Designing a nanobody against ribonuclease VapC

A glutamine on a helix of the target, the bacterial ribonuclease VapC, stands out in a site rich in leucines: three residues of the starting nanobody make hydrogen bonds to it. Every structure and every effect on binding described here is computed, not measured.

Target sequence: MGLTHLDAGVIIGFLDANDAHHNTARAALTQILEQGDHIAMAASALAECLVGPARKGDASIQLVRDALTQLPVKIVDLNSEIAAEAARIRSRHRTLRLPDALAIATAVVSDATQLVTTDRRWPTQHAMKLNVNITQI

Starting nanobody: QVQLVESGGGLVQPGGSLRLSCAASRSISDIDVVGWYRQAPGKERESVASHWPDLPPNYADSVKGRFTISRDNAKNTVYLQMNSLKPEDTAVYYCTTINIMSIERSWGQGTQVTVSS

Computed backbone of the complex, before any changes:
Amino acid sequence: MGLTHLDAGVIIGFLDANDAHHNTARAALTQILEQGDHIAMAASALAECLVGPARKGDASIQLVRDALTQLPVKIVDLNSEIAAEAARIRSRHRTLRLPDALAIATAVVSDATQLVTTDRRWPTQHAMKLNVNITQI
Amino acid sequence: QVQLVESGGGLVQPGGSLRLSCAASRSISDIDVVGWYRQAPGKERESVASHWPDLPPNYADSVKGRFTISRDNAKNTVYLQMNSLKPEDTAVYYCTTINIMSIERSWGQGTQVTVSS
């Protein structure tokens, strides 16, 4: 039994039937849960998931938040240890945006076995010198 | 808009069982989330059980192992099997559905469950 973190792209893909990653995200979550892994995501990734709903108004934000609480996915709060780790990752990898670095740092500080992302532009696990496996879907 | 009608509530002794049903006015096969909430007197409504298609159901810690949510798409019905009932399960139980893309949430009117000696 392990711990899998998800970036915002995986959750957005899961929620949105029109997303290019919809089927892949649904299959990934099913497989992770069947393997008995716990699932988590960074609070910063939640913020990213809510940008689209925010453009539609507060009712859409509340609906998506309610739906997400019905997934077996823990939200991990941002604390100073995660913030410091994100800064180190971002400073060493200039192509990473801060939200990406926050998602990666959250997984690292949580001792996750893997972090699943839809973003194919991230540096590899090896290039970032991480103990967390980066799975790109 | 989906109309939801719950049934199957009632009075039961501690340790007993009830099965709640929630009939939907239209197909639930395309609905993202189905769920059950409950509200005890003087308390806020709380999630009890929920189900996304193709994922395992999710349950409140207080009901895990005792309650089972299911859906029957052919009958447009959502169920809550409640076993090993306790007095603290006494509440009005509400069926709910969420469609994310249409920004739609529906609630039933509720069915009373009372667990008492």
């Amino acid at each position: 039994m392990g711990l899998t973190h998800l970036d915002a792209g995986v959750i957005i893909g899961f929620l949105d039937a029109n997303d290019a990653h919809h089927n892949t995200a649904r299959a990934a979550l099913t497989q992770i849960l069947e393997q008995g892994d716990h699932i988590a995501m960074a609070a910063s990734a939640l913020a990213e998931c809510l940008v689209g709903p925010a453009r539609k108004g507060d009712a859409s934000i509340q609906l998506v938040r309610d739906a997400l609480t019905q997934l077996p996915v823990k939200i991990v709060d941002l604390n100073s240890e995660i913030a410091a780790e994100a800064a180190r990752i971002r400073s060493r990898h200039r192509t990473l945006r801060l939200p990406d670095a926050l998602a990666i740092a959250t997984a690292v500080v949580s001792d996750a076995t893997q972090l699943v992302t839809t973003d194919r532009r991230w540096p590899t696990q090896h290039a970032m010198k991480l103990n967390v496996n980066i799975t790109q879907i | 808009q989906v109309q939801l009608v719950e049934s199957g509530g009632g009075l039961v002794q501690p340790g007993g069982s009830l099965r709640l049903s929630c009939a939907a006015s239209r197909s639930i096969s395309d609905i993202d989330v189905v769920g059950w909430y409950r509200q005890a007197p003087g308390k806020e409504r709380e999630s009890v059980a929920s189900h996304w298609p193709d994922l395992p159901p999710n349950y409140a810690d207080s009901v895990k192992g005792r309650f089972t949510i299911s859906r029957d798409n052919a009958k447009n019905t959502v169920y809550l099997q409640m076993n090993s009932l306790k007095p603290e399960d006494t509440a009005v139980y509400y069926c709910t559905t969420i469609n994310i893309m249409s920004i739609e949430r529906s609630w039933g009117q509720g069915t009373q469950v009372t667990v008492s000696s």

Numbering runs sequentially along each chain and follows no antibody scheme. The glutamine is target Q70, and its partners are binder Y37, S47 and S50. All substitutions are in the binder, and each candidate is compared with its parent, the best design so far.

Is the candidate with P to R at position 56, N to I at 58, I to Y at 98 and I to L at 103 predicted to strengthen or weaken binding?

Prediction: It weakens binding greatly. In the parent, P56 rests on target L33, while I98 and I103 cover the helix around target L63. The candidate cannot be placed reliably, so its contacts are unknown. A charge at 56 or a ring at 98 may fit these surfaces poorly.

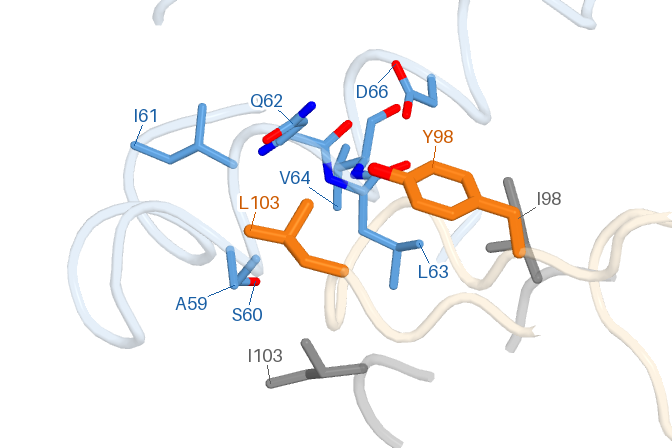
I to L at 103 and I to Y at 98, overlaid on the parent's pose, with old side chains gray, new ones orange and target residues including S60, L63 and D66 blue. Throughout, dashed lines are the polar contacts of just the one model drawn; only those that persist from model to model count as bonds in the text.

Is complex formation favoured or disfavoured by D to H at position 54, P to L at 56, M to G at 101 and E to K at 104?

Prediction: Disfavoured. Binder position 54 loses its backbone hydrogen bond to target T30, L56 only grazes target L33 where proline packed against it, and G101 gives up methionine's contact with target D16. Any of these losses could contribute.

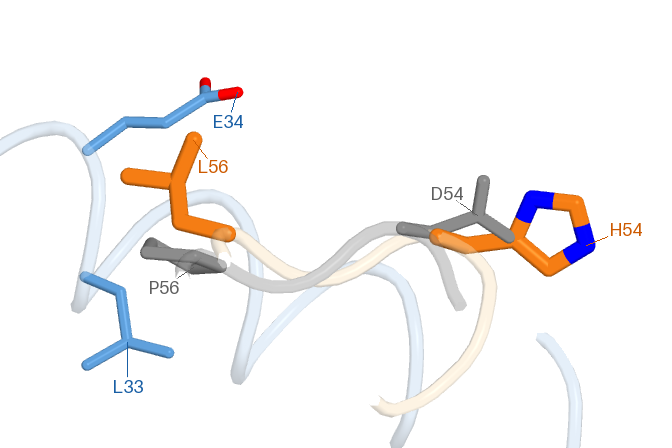
D to H at 54 and P to L at 56, beside target L33 and E34.

Does the candidate with S to A at position 29, I to V at 31, S to R at 102 and R to T at 105 show enhanced affinity over the parent?

Prediction: Yes, computed affinity is enhanced, and this becomes the parent. Positions 29, 31 and 102 make no lasting target contact before or after. Threonine at 105 gives up arginine's salt bridge to target D66, while binder I100 shifts its packing from target A67 to L63. The contacts do not readily explain the gain.

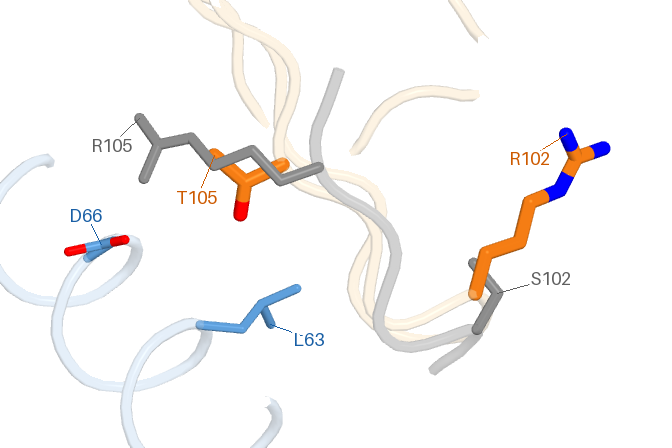
R to T at 105 and S to R at 102, with target L63 and D66.

Are V to I at position 33 and T to E at 105 together expected to strengthen or weaken binding?

Prediction: They weaken it sharply. Isoleucine keeps valine's contact with target Q70 and also reaches A67, but binder W52 loses a hydrogen bond to the Q70 backbone. Glutamate at 105 replaces a light, neutral contact with a negative charge close to target D66. Repulsion is a plausible cause, though the extra bulk at 33 may share the blame.

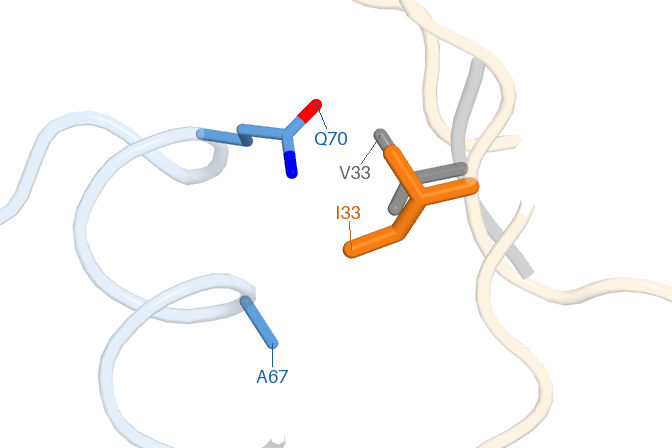
V to I at 33, beside target A67 and Q70.

Do D to L at position 54 and M to S at 101 favour or disfavour complex formation?

Prediction: They strongly disfavour it. The parent's D54 forms a salt bridge with target R26 and a backbone hydrogen bond to T30, whereas M101 merely brushes target N18. No dependable pose emerges, but leucine's inability to pair with arginine makes position 54 the likelier culprit.

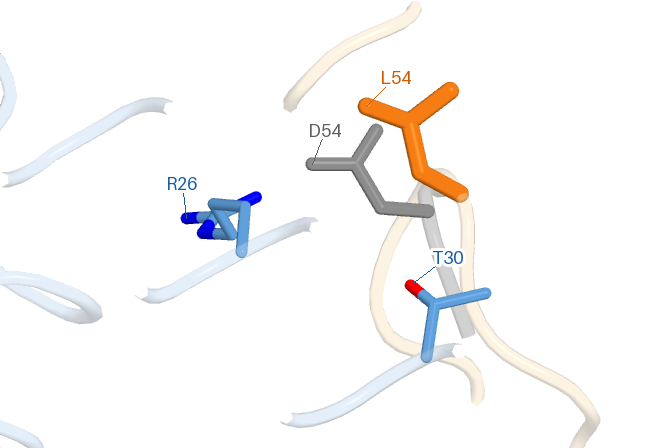
D to L at 54, overlaid on the parent's pose, with target R26 and T30.

Does N to A at position 58 enhance affinity over the parent?

Prediction: Yes, modelled affinity rises, and A58 is carried forward. Asparagine lies against target P72, while alanine only skims L71 and P72, and binder L55 loses packing on target L29 and T30. This lone substitution earns the credit despite reducing contact. Perhaps removing a polar amide from beside nonpolar residues helps.

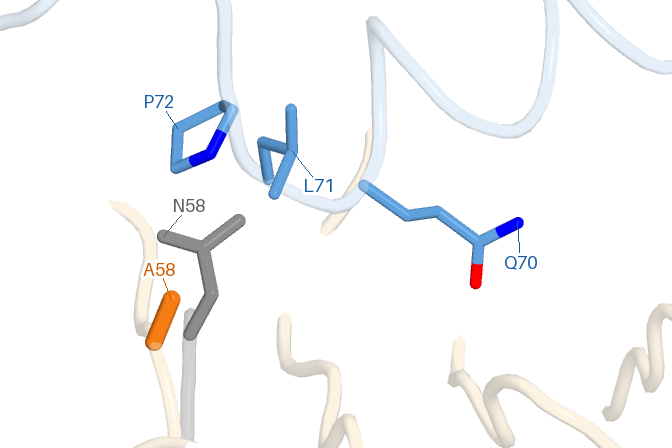
N to A at 58, near target Q70, L71 and P72.

Is the candidate with G to A at position 35, D to L at 54, T to V at 96 and T to V at 105 predicted to bind more strongly or more weakly?

Prediction: Far more weakly, with no trustworthy placement. Leucine again removes the charge that pairs with target R26. The parent's G35 and T96 lie at the edge of target Q70, and T105 near D66, so an added methyl group or the missing hydroxyls could also matter.

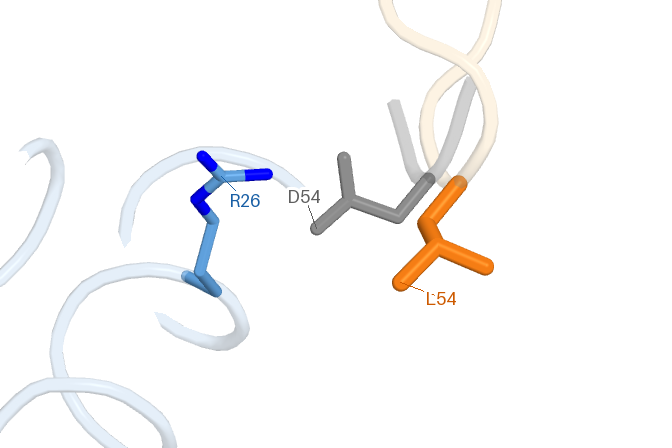
D to L at 54, superimposed on the parent's pose beside target R26.

Is complex formation favoured or disfavoured by W to Y at position 52, D to E at 54, L to G at 55 and T to V at 96?

Prediction: Heavily disfavoured. In the parent's CDR2 loop, W52 nestles against target F14, L15, A67 and L71, and L55 against F14 and L33. The candidate has no settled pose. Tyrosine and glycine probably leave this hydrophobic patch underfilled, and glutamate, though still negative, has a different reach from aspartate.

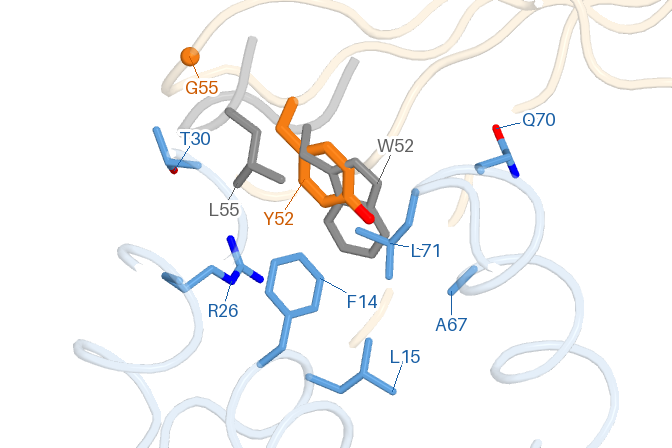
W to Y at 52 and L to G at 55, overlaid on the parent's pose, with target F14, L15, Q70 and L71.

Does the candidate with D to Q at position 54 and I to W at 98 show enhanced affinity?

Prediction: No, expected affinity is much diminished, and the binding geometry is uncertain. Glutamine lacks aspartate's charge for target R26, and tryptophan may be too large for the place isoleucine occupies against target L63, D66 and A67. The two effects cannot be separated.

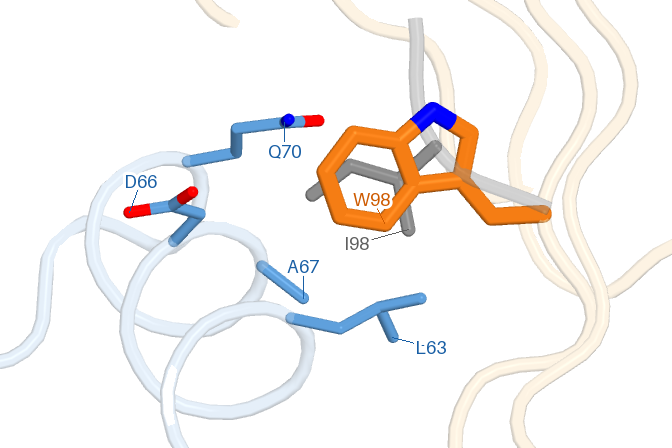
I to W at 98, with target L63, D66, A67 and Q70.

Are L to A at position 55 and E to D at 104 predicted to strengthen or weaken binding?

Prediction: They weaken it severely, leaving no reliable pose. The parent's E104 hardly reaches target L63, and aspartate preserves its charge. Suspicion therefore falls on position 55, where alanine is probably too short to cover target F14 and L33 as leucine does.

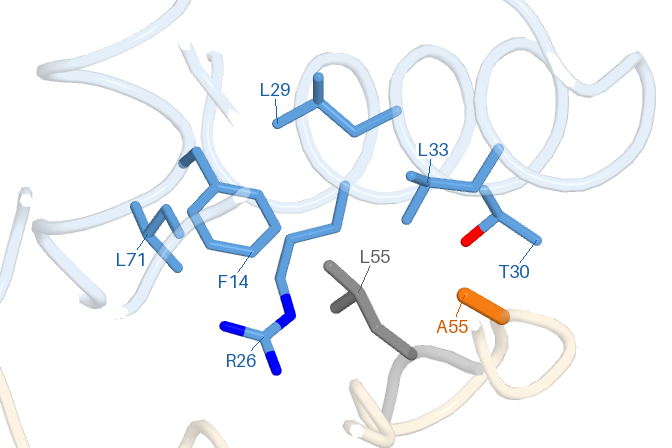
L to A at 55, with target F14, L29, T30 and L33.

Do E to R at position 104 and T to A at 105 favour or disfavour the complex?

Prediction: They disfavour it by a wide margin. Both positions stay in slight contact with target L63, but alanine no longer reaches D66. Binder Y37 also loses its packing on target T69, and binder I98 on target L63. These modest shifts explain so large a drop only in part.

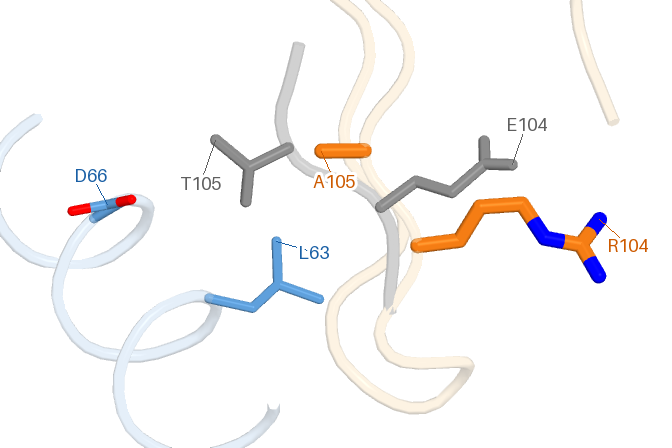
T to A at 105 and E to R at 104, near target L63 and D66.

Is affinity enhanced by W to V at position 52, A to V at 58, N to Y at 99 and E to V at 104?

Prediction: No, computed affinity falls steeply, and the candidate finds no convincing placement. Of the replaced residues, only W52 is deeply engaged. Valine can supply neither its broad ring nor its hydrogen bond to the backbone of target Q70, which may account for much of the loss.

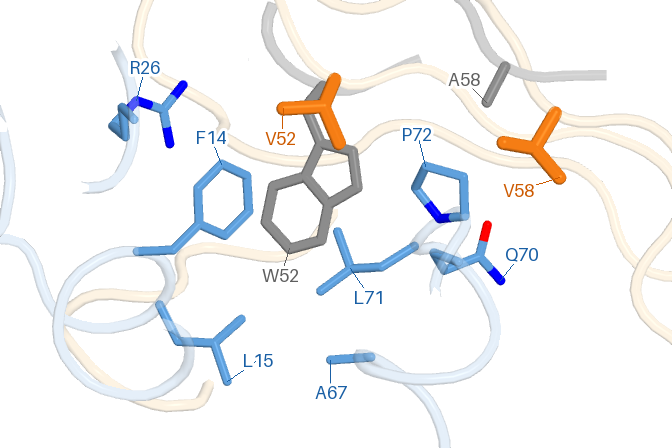
W to V at 52 and A to V at 58, with target F14, L15, Q70, L71 and P72.

Is the candidate with P to N at position 56, N to L at 99, I to E at 100 and I to V at 103 expected to strengthen or weaken binding?

Prediction: It weakens binding greatly. In the parent, P56 meets target T30 and L33, I100 meets target L15 and L63, and I103 lies along the target helix from K56 to L63. The new contacts are uncertain, but placing a charge against two leucines is probably costly, and the substitutions at 56 and 103 may reduce packing further.

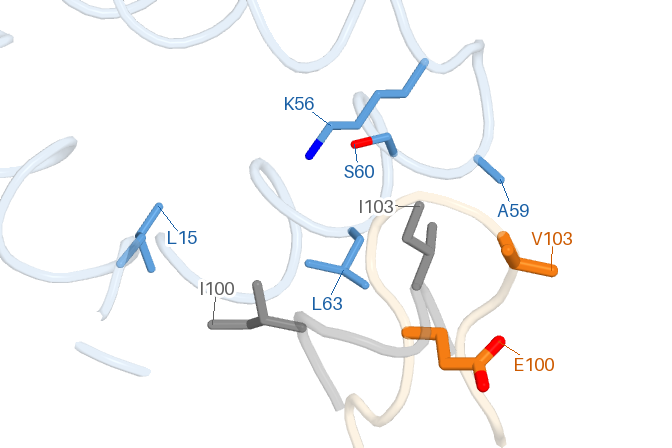
I to V at 103 and I to E at 100, overlaid on the parent's pose, with target L15, K56, A59, S60 and L63.

Is complex formation favoured or disfavoured by V to A at position 33 and P to K at 53?

Prediction: Favoured, and this candidate becomes the parent. Alanine draws back from target Q70, and position 53 has no steady contact either way. Binder L55 regains target L29 and T30, and binder D61 gains a hydrogen bond to target H38. Meanwhile, binder D54 loses its backbone hydrogen bond to target T30, and I98 and I103 lose some packing. The nanobody may be settling differently, through either substitution or both.

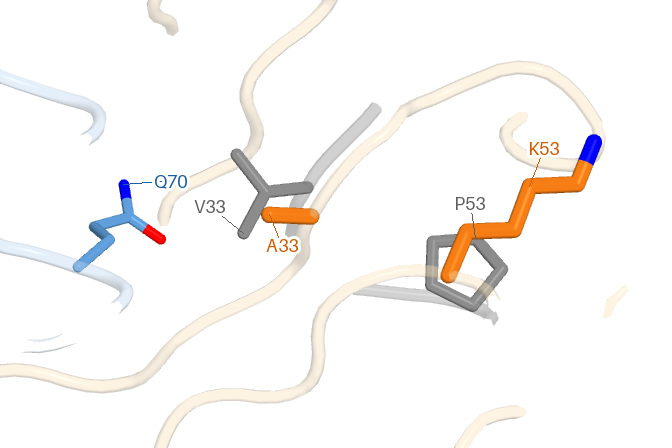
V to A at 33 and P to K at 53, with target Q70.

Does the candidate with W to F at position 52 and D to L at 54 show enhanced affinity over the parent?

Prediction: No, modelled affinity is far lower, with no well-defined pose. Phenylalanine is aromatic but smaller than tryptophan, and lacks a ring NH to offer the backbone of target Q70. Leucine removes the acidic group beside target R26. Since every earlier candidate with L54 also fares badly, phenylalanine cannot be judged alone.

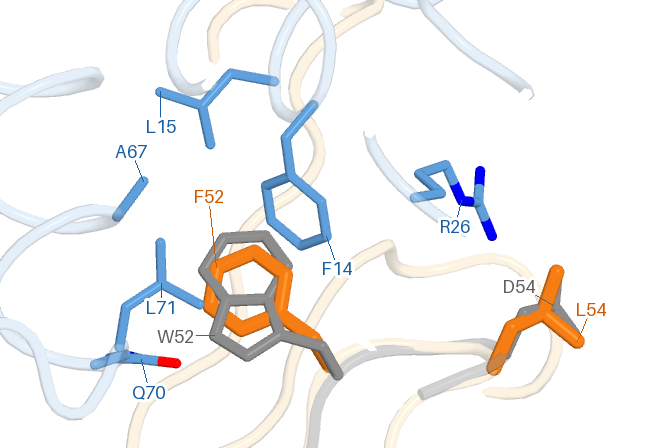
W to F at 52 and D to L at 54, with target F14, L15, R26, Q70 and L71.

The best design overall carries A29, V31, A33, K53, A58, R102 and T105. It is predicted to bind far better than the starting nanobody, with a confidently modelled interface.

Final nanobody: QVQLVESGGGLVQPGGSLRLSCAASRSIADVDAVGWYRQAPGKERESVASHWKDLPPAYADSVKGRFTISRDNAKNTVYLQMNSLKPEDTAVYYCTTINIMRIETSWGQGTQVTVSS

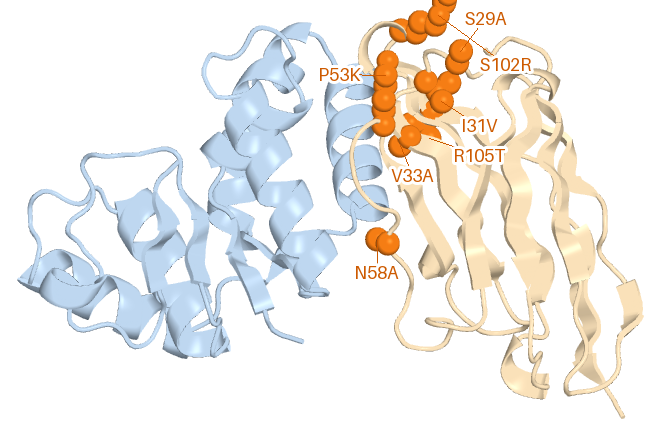
The whole final complex, with the target pale blue, the binder pale orange and side chains that differ from the start as orange spheres.

The predictions favour a binder that covers the target's hydrophobic surface with nonpolar side chains. In CDR2, that means tryptophan at 52 against target F14, L15, A67 and L71, with leucine at 55 and proline at 56 around target T30 and L33. In CDR3, isoleucines at 98, 100 and 103 line the target helix bearing L63 and A67.

Around this core, the predictions favour matched polar partners: aspartate at 54 beside target R26, hydrogen bonds from binder S50, W52 and T96 to target Q70, and binder D61 facing target H38. Threonine at 105 hydrogen-bonds to target D66 in the final model. Alanine suits position 58 and, at least alongside K53, position 33.

Candidates are predicted to fare worse when they shrink binder W52 or L55, replace D54, put an aromatic ring at 98, or introduce an acid at 100 or 105. Each of these substitutions comes with others, so the warnings are inferences, best supported at the repeatedly altered positions 52 and 54.